Q: The target is a NUDIX hydrolase from Streptomycetaceae.

Target sequence: MSAEESAASTNRHVESGTRGVLNVVGVHLYAEDSRGRVLLGLRHPDSLYAPSTHHFLAGHCEQESAVACLVREAREEAGLVIHPDDVEFAHAVHLLDAPGTCPRMQMIFRARRWTGTPEVREPDKCLGWGWWHPHDLPEPTVPYTRTAIDAIQAGRLYSEFGWT

Starting binder sequence: MRSRRDRRDRRDRREERARKLRKKMRKILEEAEEMFAELLEILEDEDIRRAVQEAYSLALFYLEFHSDEEAHEKLKAVRAFLKEVLKEQ

A: All structures and effects here are computed, not measured, with each outcome resting on how a model rates the predicted interface.

Q: What does S57N do in the binder's second helix?

A: It ranks worse. Ser57 packs against the target's Cys102 and hydrogen-bonds to its backbone. With Asn the model cannot place the binder reliably, perhaps because the longer side chain fits poorly.

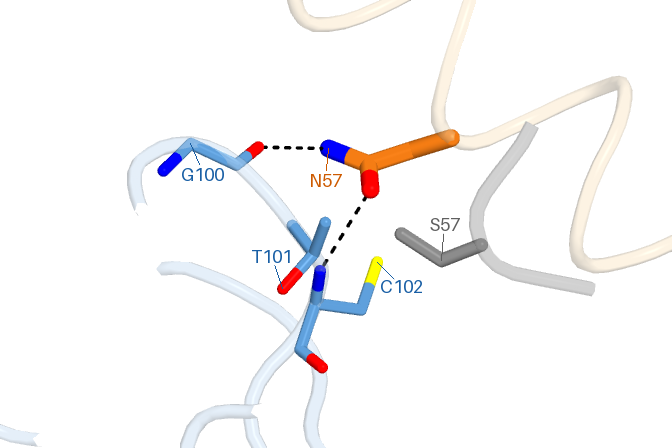
S57N beside target Gly100, Thr101 and Cys102, with the old side chain gray, the new one orange and target residues blue. Here and below, any dashes link polar atoms that lie close in one sampled model; a bond that most other predictions lack is treated as absent in the text.

Q: What about Q53N, F61S, L63D and F65P, all in that helix?

A: This candidate is predicted to bind far worse, and its pose is uncertain. The original residues meet the target's Gly100, Val24, Leu48 and His60, among others. Losing aromatic rings and putting proline in a helix could both hurt, but no edit is isolated.

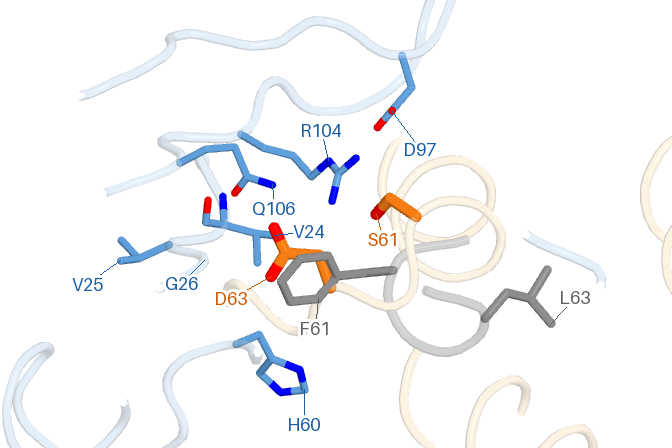
F61S and L63D, overlaid on the baseline pose near target Val24, His60 and Arg104.

Q: And R49Q, R50Y, Q53V and Y56E, in the same helix?

A: Together they are predicted to be deleterious, with no dependable pose. Valine cannot make Gln53's side-chain hydrogen bond to the target's Gly100 backbone, and glutamate replaces a ring resting on target Thr101. Either might contribute.

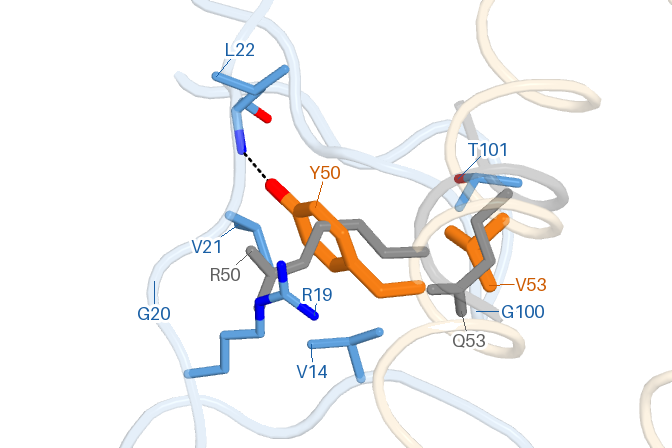
R50Y and Q53V near target Arg19, Gly20 and Gly100.

Q: How does R49L fare alone?

A: It is predicted to bind better and becomes the baseline. Neither Arg49 nor Leu49 touches the target consistently, though binder Leu40 now reaches target Gly100. The benefit may be indirect, since leucine suits helices and removes a charge near target Arg19.

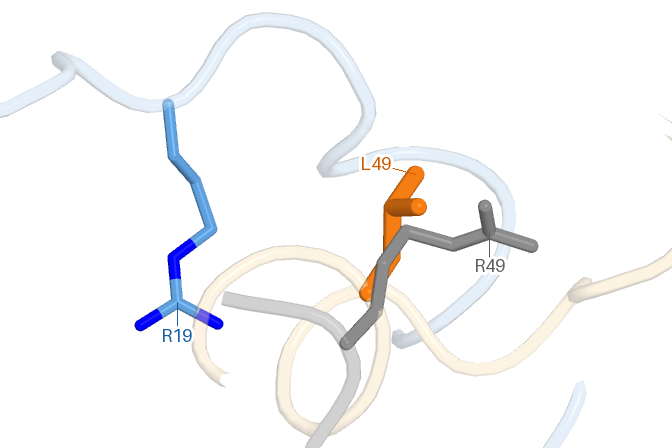
R49L near target Arg19.

Q: What follows from D47E, R50Y, L63F and F65W in the second helix?

A: They are predicted to destabilize the complex greatly. In the baseline, Asp47 forms a salt bridge with target Arg19, Leu63 lies against target Leu48, and Phe65 covers target Ala58, Gly59 and His60. Larger side chains may crowd these sites, but no trustworthy pose shows it.

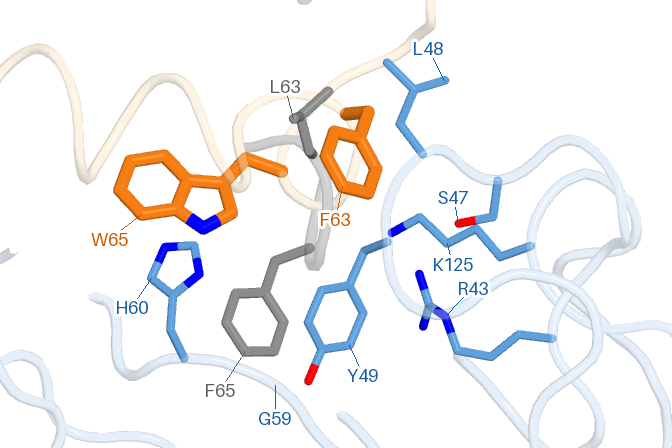
F65W and L63F, overlaid on the baseline pose near target Leu48, Gly59 and His60.

Q: And R50Y by itself?

A: It ranks worse, leaving the binder's placement unclear. Despite the like charge, Arg50 packs against the target's Arg19 and Val21 and hydrogen-bonds to its Gly20 backbone. A rigid ring probably cannot copy that flexible reach.

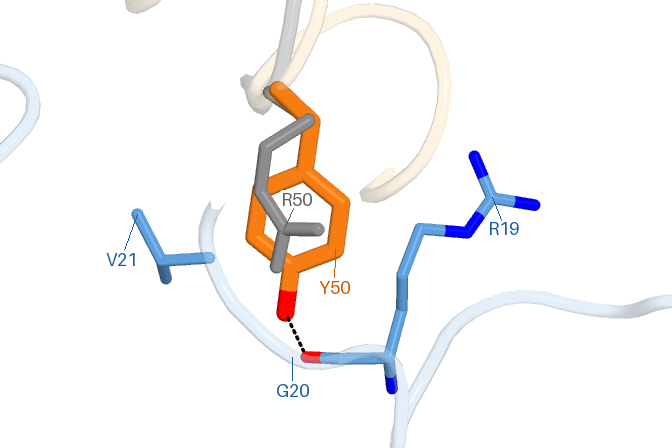
R50Y beside target Arg19, Gly20 and Val21.

Q: What does L29G do in the first helix?

A: The binder is predicted to bind more weakly, without a settled pose. Leu29 only grazes target Leu48, so glycine's tendency to loosen helices may matter more than that contact.

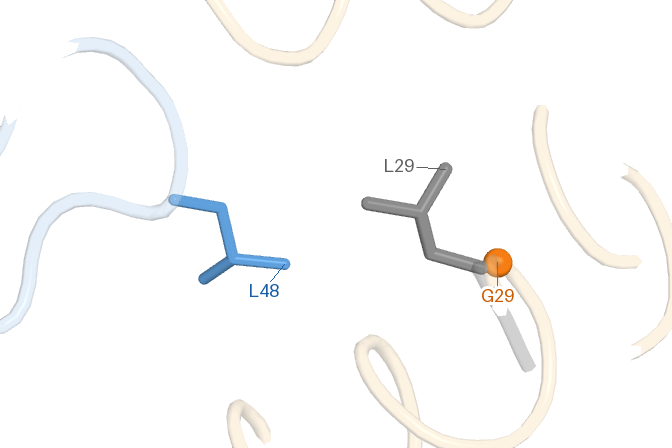
L29G beside target Leu48.

Q: How about L40N in the first helix, with E46M, E64H and F65Y in the second?

A: The combination ranks worse. His64 stays against target Tyr49 but lacks the glutamate's salt bridge to target Arg104 and hydrogen bond to target His55. Tyr65 gains hydrogen bonds to target Arg104 and Gln106 while losing the backbone bond to target Lys125. Asn40 also recedes from target Gly100, so the cause remains open.

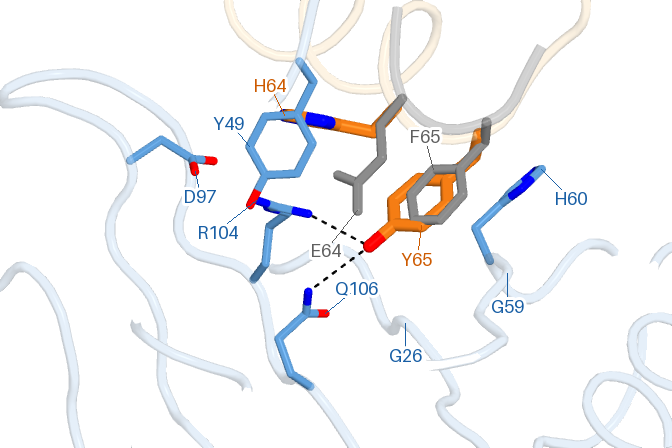
F65Y and E64H among target Tyr49, His60, Arg104 and Gln106.

Q: What happens with R22Y in the first helix?

A: It is predicted to bind far more tightly and is carried forward. Tyr22 gives up the arginine's salt bridge to target Asp46 but still packs on target Asp46 and Leu48. The pose shifts, bringing binder Met25 against target Leu48 and binder Phe61 against target His60 and Cys102. This loop seems to favor a ring's packing over charge pairing.

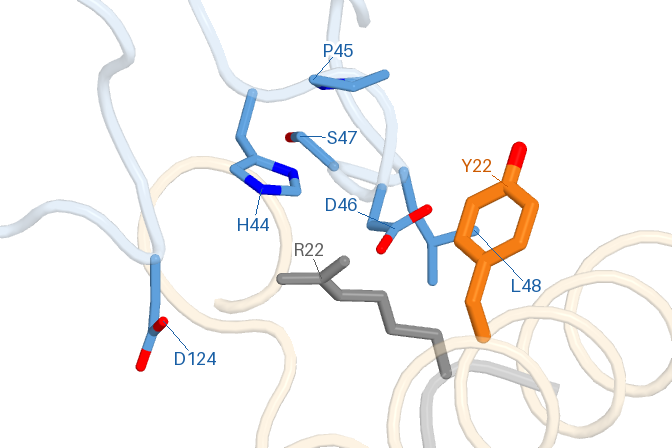
R22Y beside target His44, Asp46 and Leu48.

Q: And F61L, in the second helix?

A: The predicted effect is strongly deleterious. Phe61 spans the target's Val24, His60, Cys102 and Arg104, whereas leucine keeps only Val24. The binder shifts, and its Glu64 loses a backbone hydrogen bond to target Arg43. Hydrophobicity alone appears insufficient here.

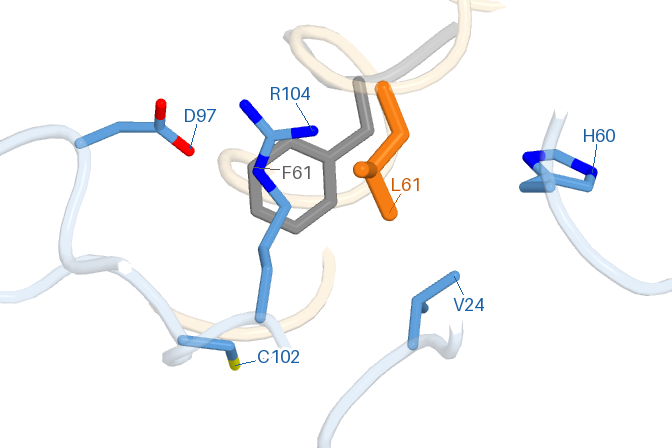
F61L among target Val24, His60, Cys102 and Arg104.

Q: What does D68P do at the start of the third helix?

A: It ranks worse. Asp68 has no lasting target contact, while proline packs on target Asp124. As the pose shifts, binder Tyr22 trades target Leu48 for His44, Ser47 and the Asp124 backbone, and binder Phe61 leaves target Cys102. The new contacts apparently do not offset the losses.

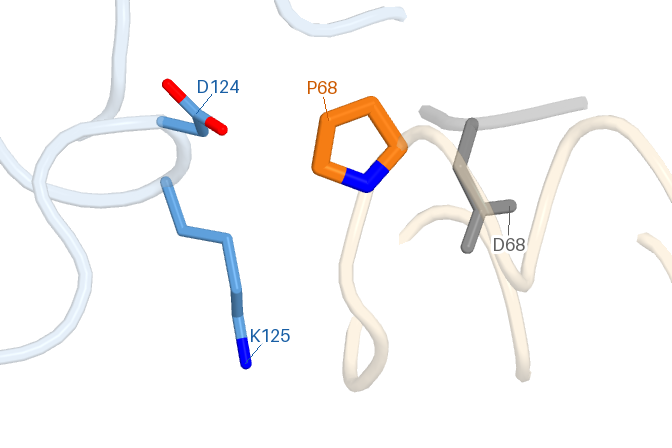
D68P beside target Asp124 and Lys125.

Q: How does F61V compare with the baseline?

A: It is predicted to bind worse. Valine keeps the target's Val24 and His60 but loses its Cys102 and Arg104. Retaining His60 may explain why the penalty is milder than with leucine.

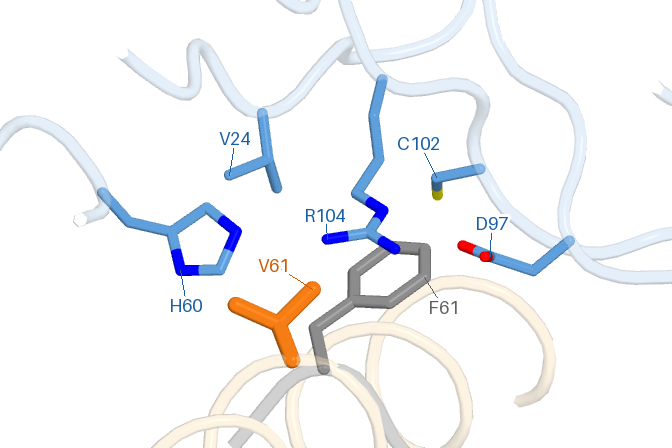
F61V among target Val24, His60, Cys102 and Arg104.

Q: What about F36Q in the first helix?

A: This candidate ranks far worse and has no reliable pose. Phe36 lies against the target's Gly100 and Thr101. Glycine leaves the loop's backbone exposed, which plausibly suits a flat ring better than a flexible polar chain.

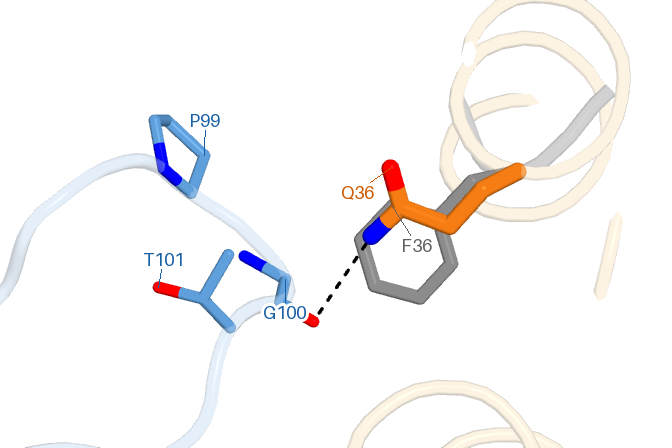
F36Q beside target Pro99, Gly100 and Thr101.

Q: And L60I in the second helix?

A: It is predicted to destabilize the complex. Both side chains merely brush target Thr101, and binder Glu64 even regains its hydrogen bond to target His55. The contacts do not explain the result.

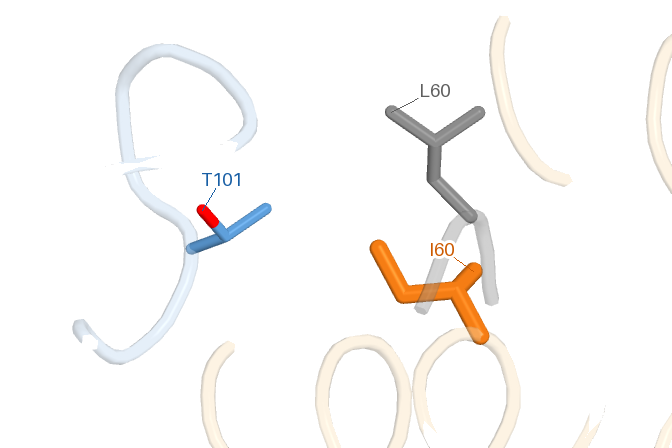
L60I near target Thr101.

Q: What comes of A51Y, Q53S, L58I and F61T, along that helix?

A: Much weaker binding is predicted. Tyr51 finds no steady partner, and Ser53 preserves the hydrogen bond to target Gly100 without the packing. Ile58 loses target Leu22, and Thr61 retains only target Val24. Thinner packing is a likely cause, though the edits cannot be separated.

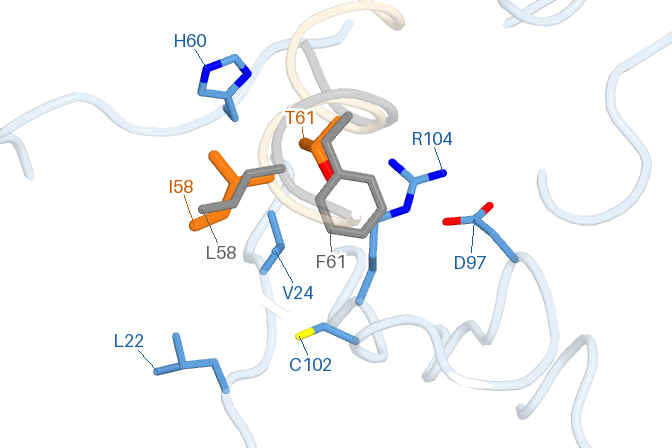
F61T and L58I near target Leu22, Val24 and His60.

Q: How about S57T and F61V in the second helix, with D68P and K83R in the third?

A: They are predicted to be beneficial together and form the new baseline. Thr57 keeps serine's packing and hydrogen bond with target Cys102. In a shifted pose, Val61 touches target Val24, His60 and Arg104, Pro68 meets target Asp124, and binder Tyr22 again moves toward target His44 and Ser47. Arg83 makes no regular target contact. F61V and D68P each rank worse alone, so context evidently matters, but no single edit can be credited.

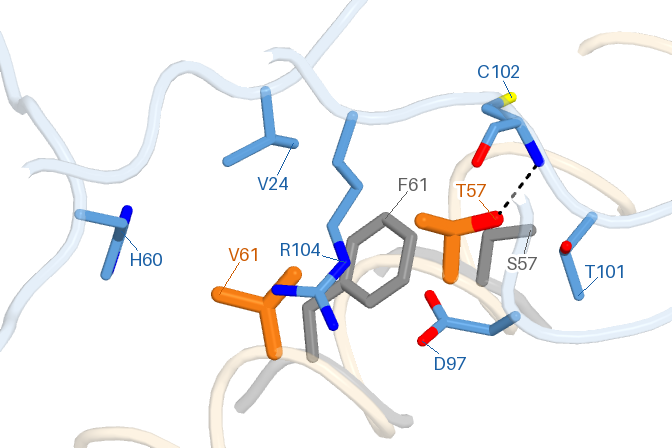
F61V and S57T among target Val24, His60, Cys102 and Arg104.

Q: What does F65M do at the end of the second helix?

A: It is predicted to bind far worse. Methionine keeps the backbone hydrogen bond to target Lys125 but loses the ring's packing on target Ala58, Gly59 and His60. Binder Tyr22 also leaves target His44 and Ser47. A flexible chain seems a poor substitute for phenylalanine on this surface.

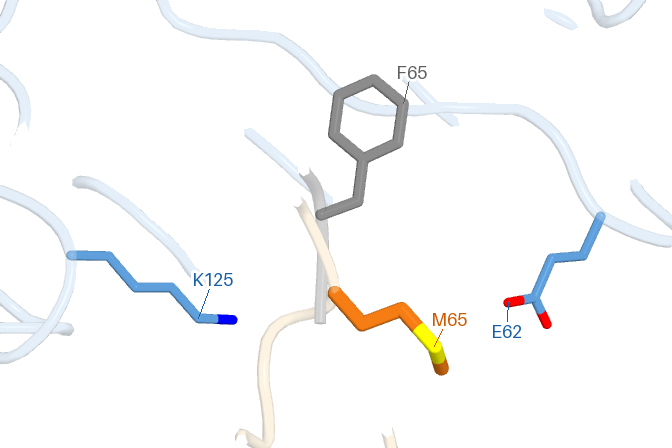
F65M near target Glu62 and Lys125, with the baseline binder overlaid on the new pose.

Q: Which design ranks best overall?

A: The one carrying R22Y, R49L, S57T, F61V, D68P and K83R. It ranks far better than the start, and its interface is modelled with confidence.

Final sequence: MRSRRDRRDRRDRREERARKLYKKMRKILEEAEEMFAELLEILEDEDILRAVQEAYTLALVYLEFHSPEEAHEKLKAVRAFLREVLKEQ

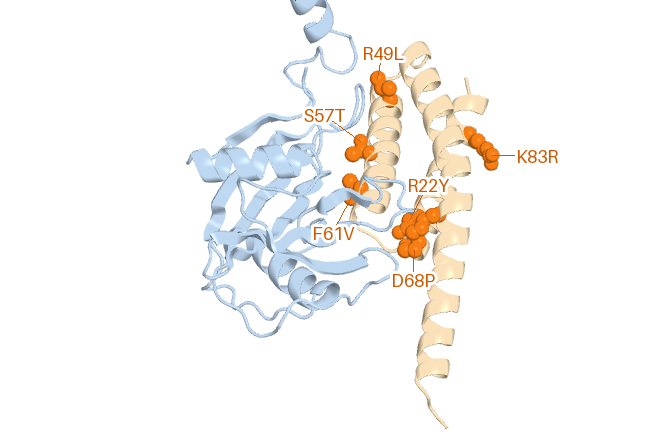
The final complex, with the target pale blue, the binder pale orange and side chains that differ from the start as orange spheres.

Q: What does this target want from a binder?

A: The predictions favor aromatic rings at three binder positions: Tyr22 against the target's His44 to Ser47 loop, Phe36 against its Gly100 and Thr101, and Phe65 over its Ala58 to His60. Binder position 61 needs hydrophobic packing across target Val24, His60 and Arg104, supplied by phenylalanine or, with the accompanying edits, valine.

The favored polar contacts come from binder Arg50, Gln53 and a small hydroxyl side chain at 57, which bond to the target's backbone at Gly20, Gly100 and Cys102, respectively. Binder Glu64 pairs with target Arg104, though it is never varied alone.

The predictions favor keeping the binder's leucines at 29, 49 and 60, and avoiding Gln36, Tyr50, Asn57, Leu61 and Met65.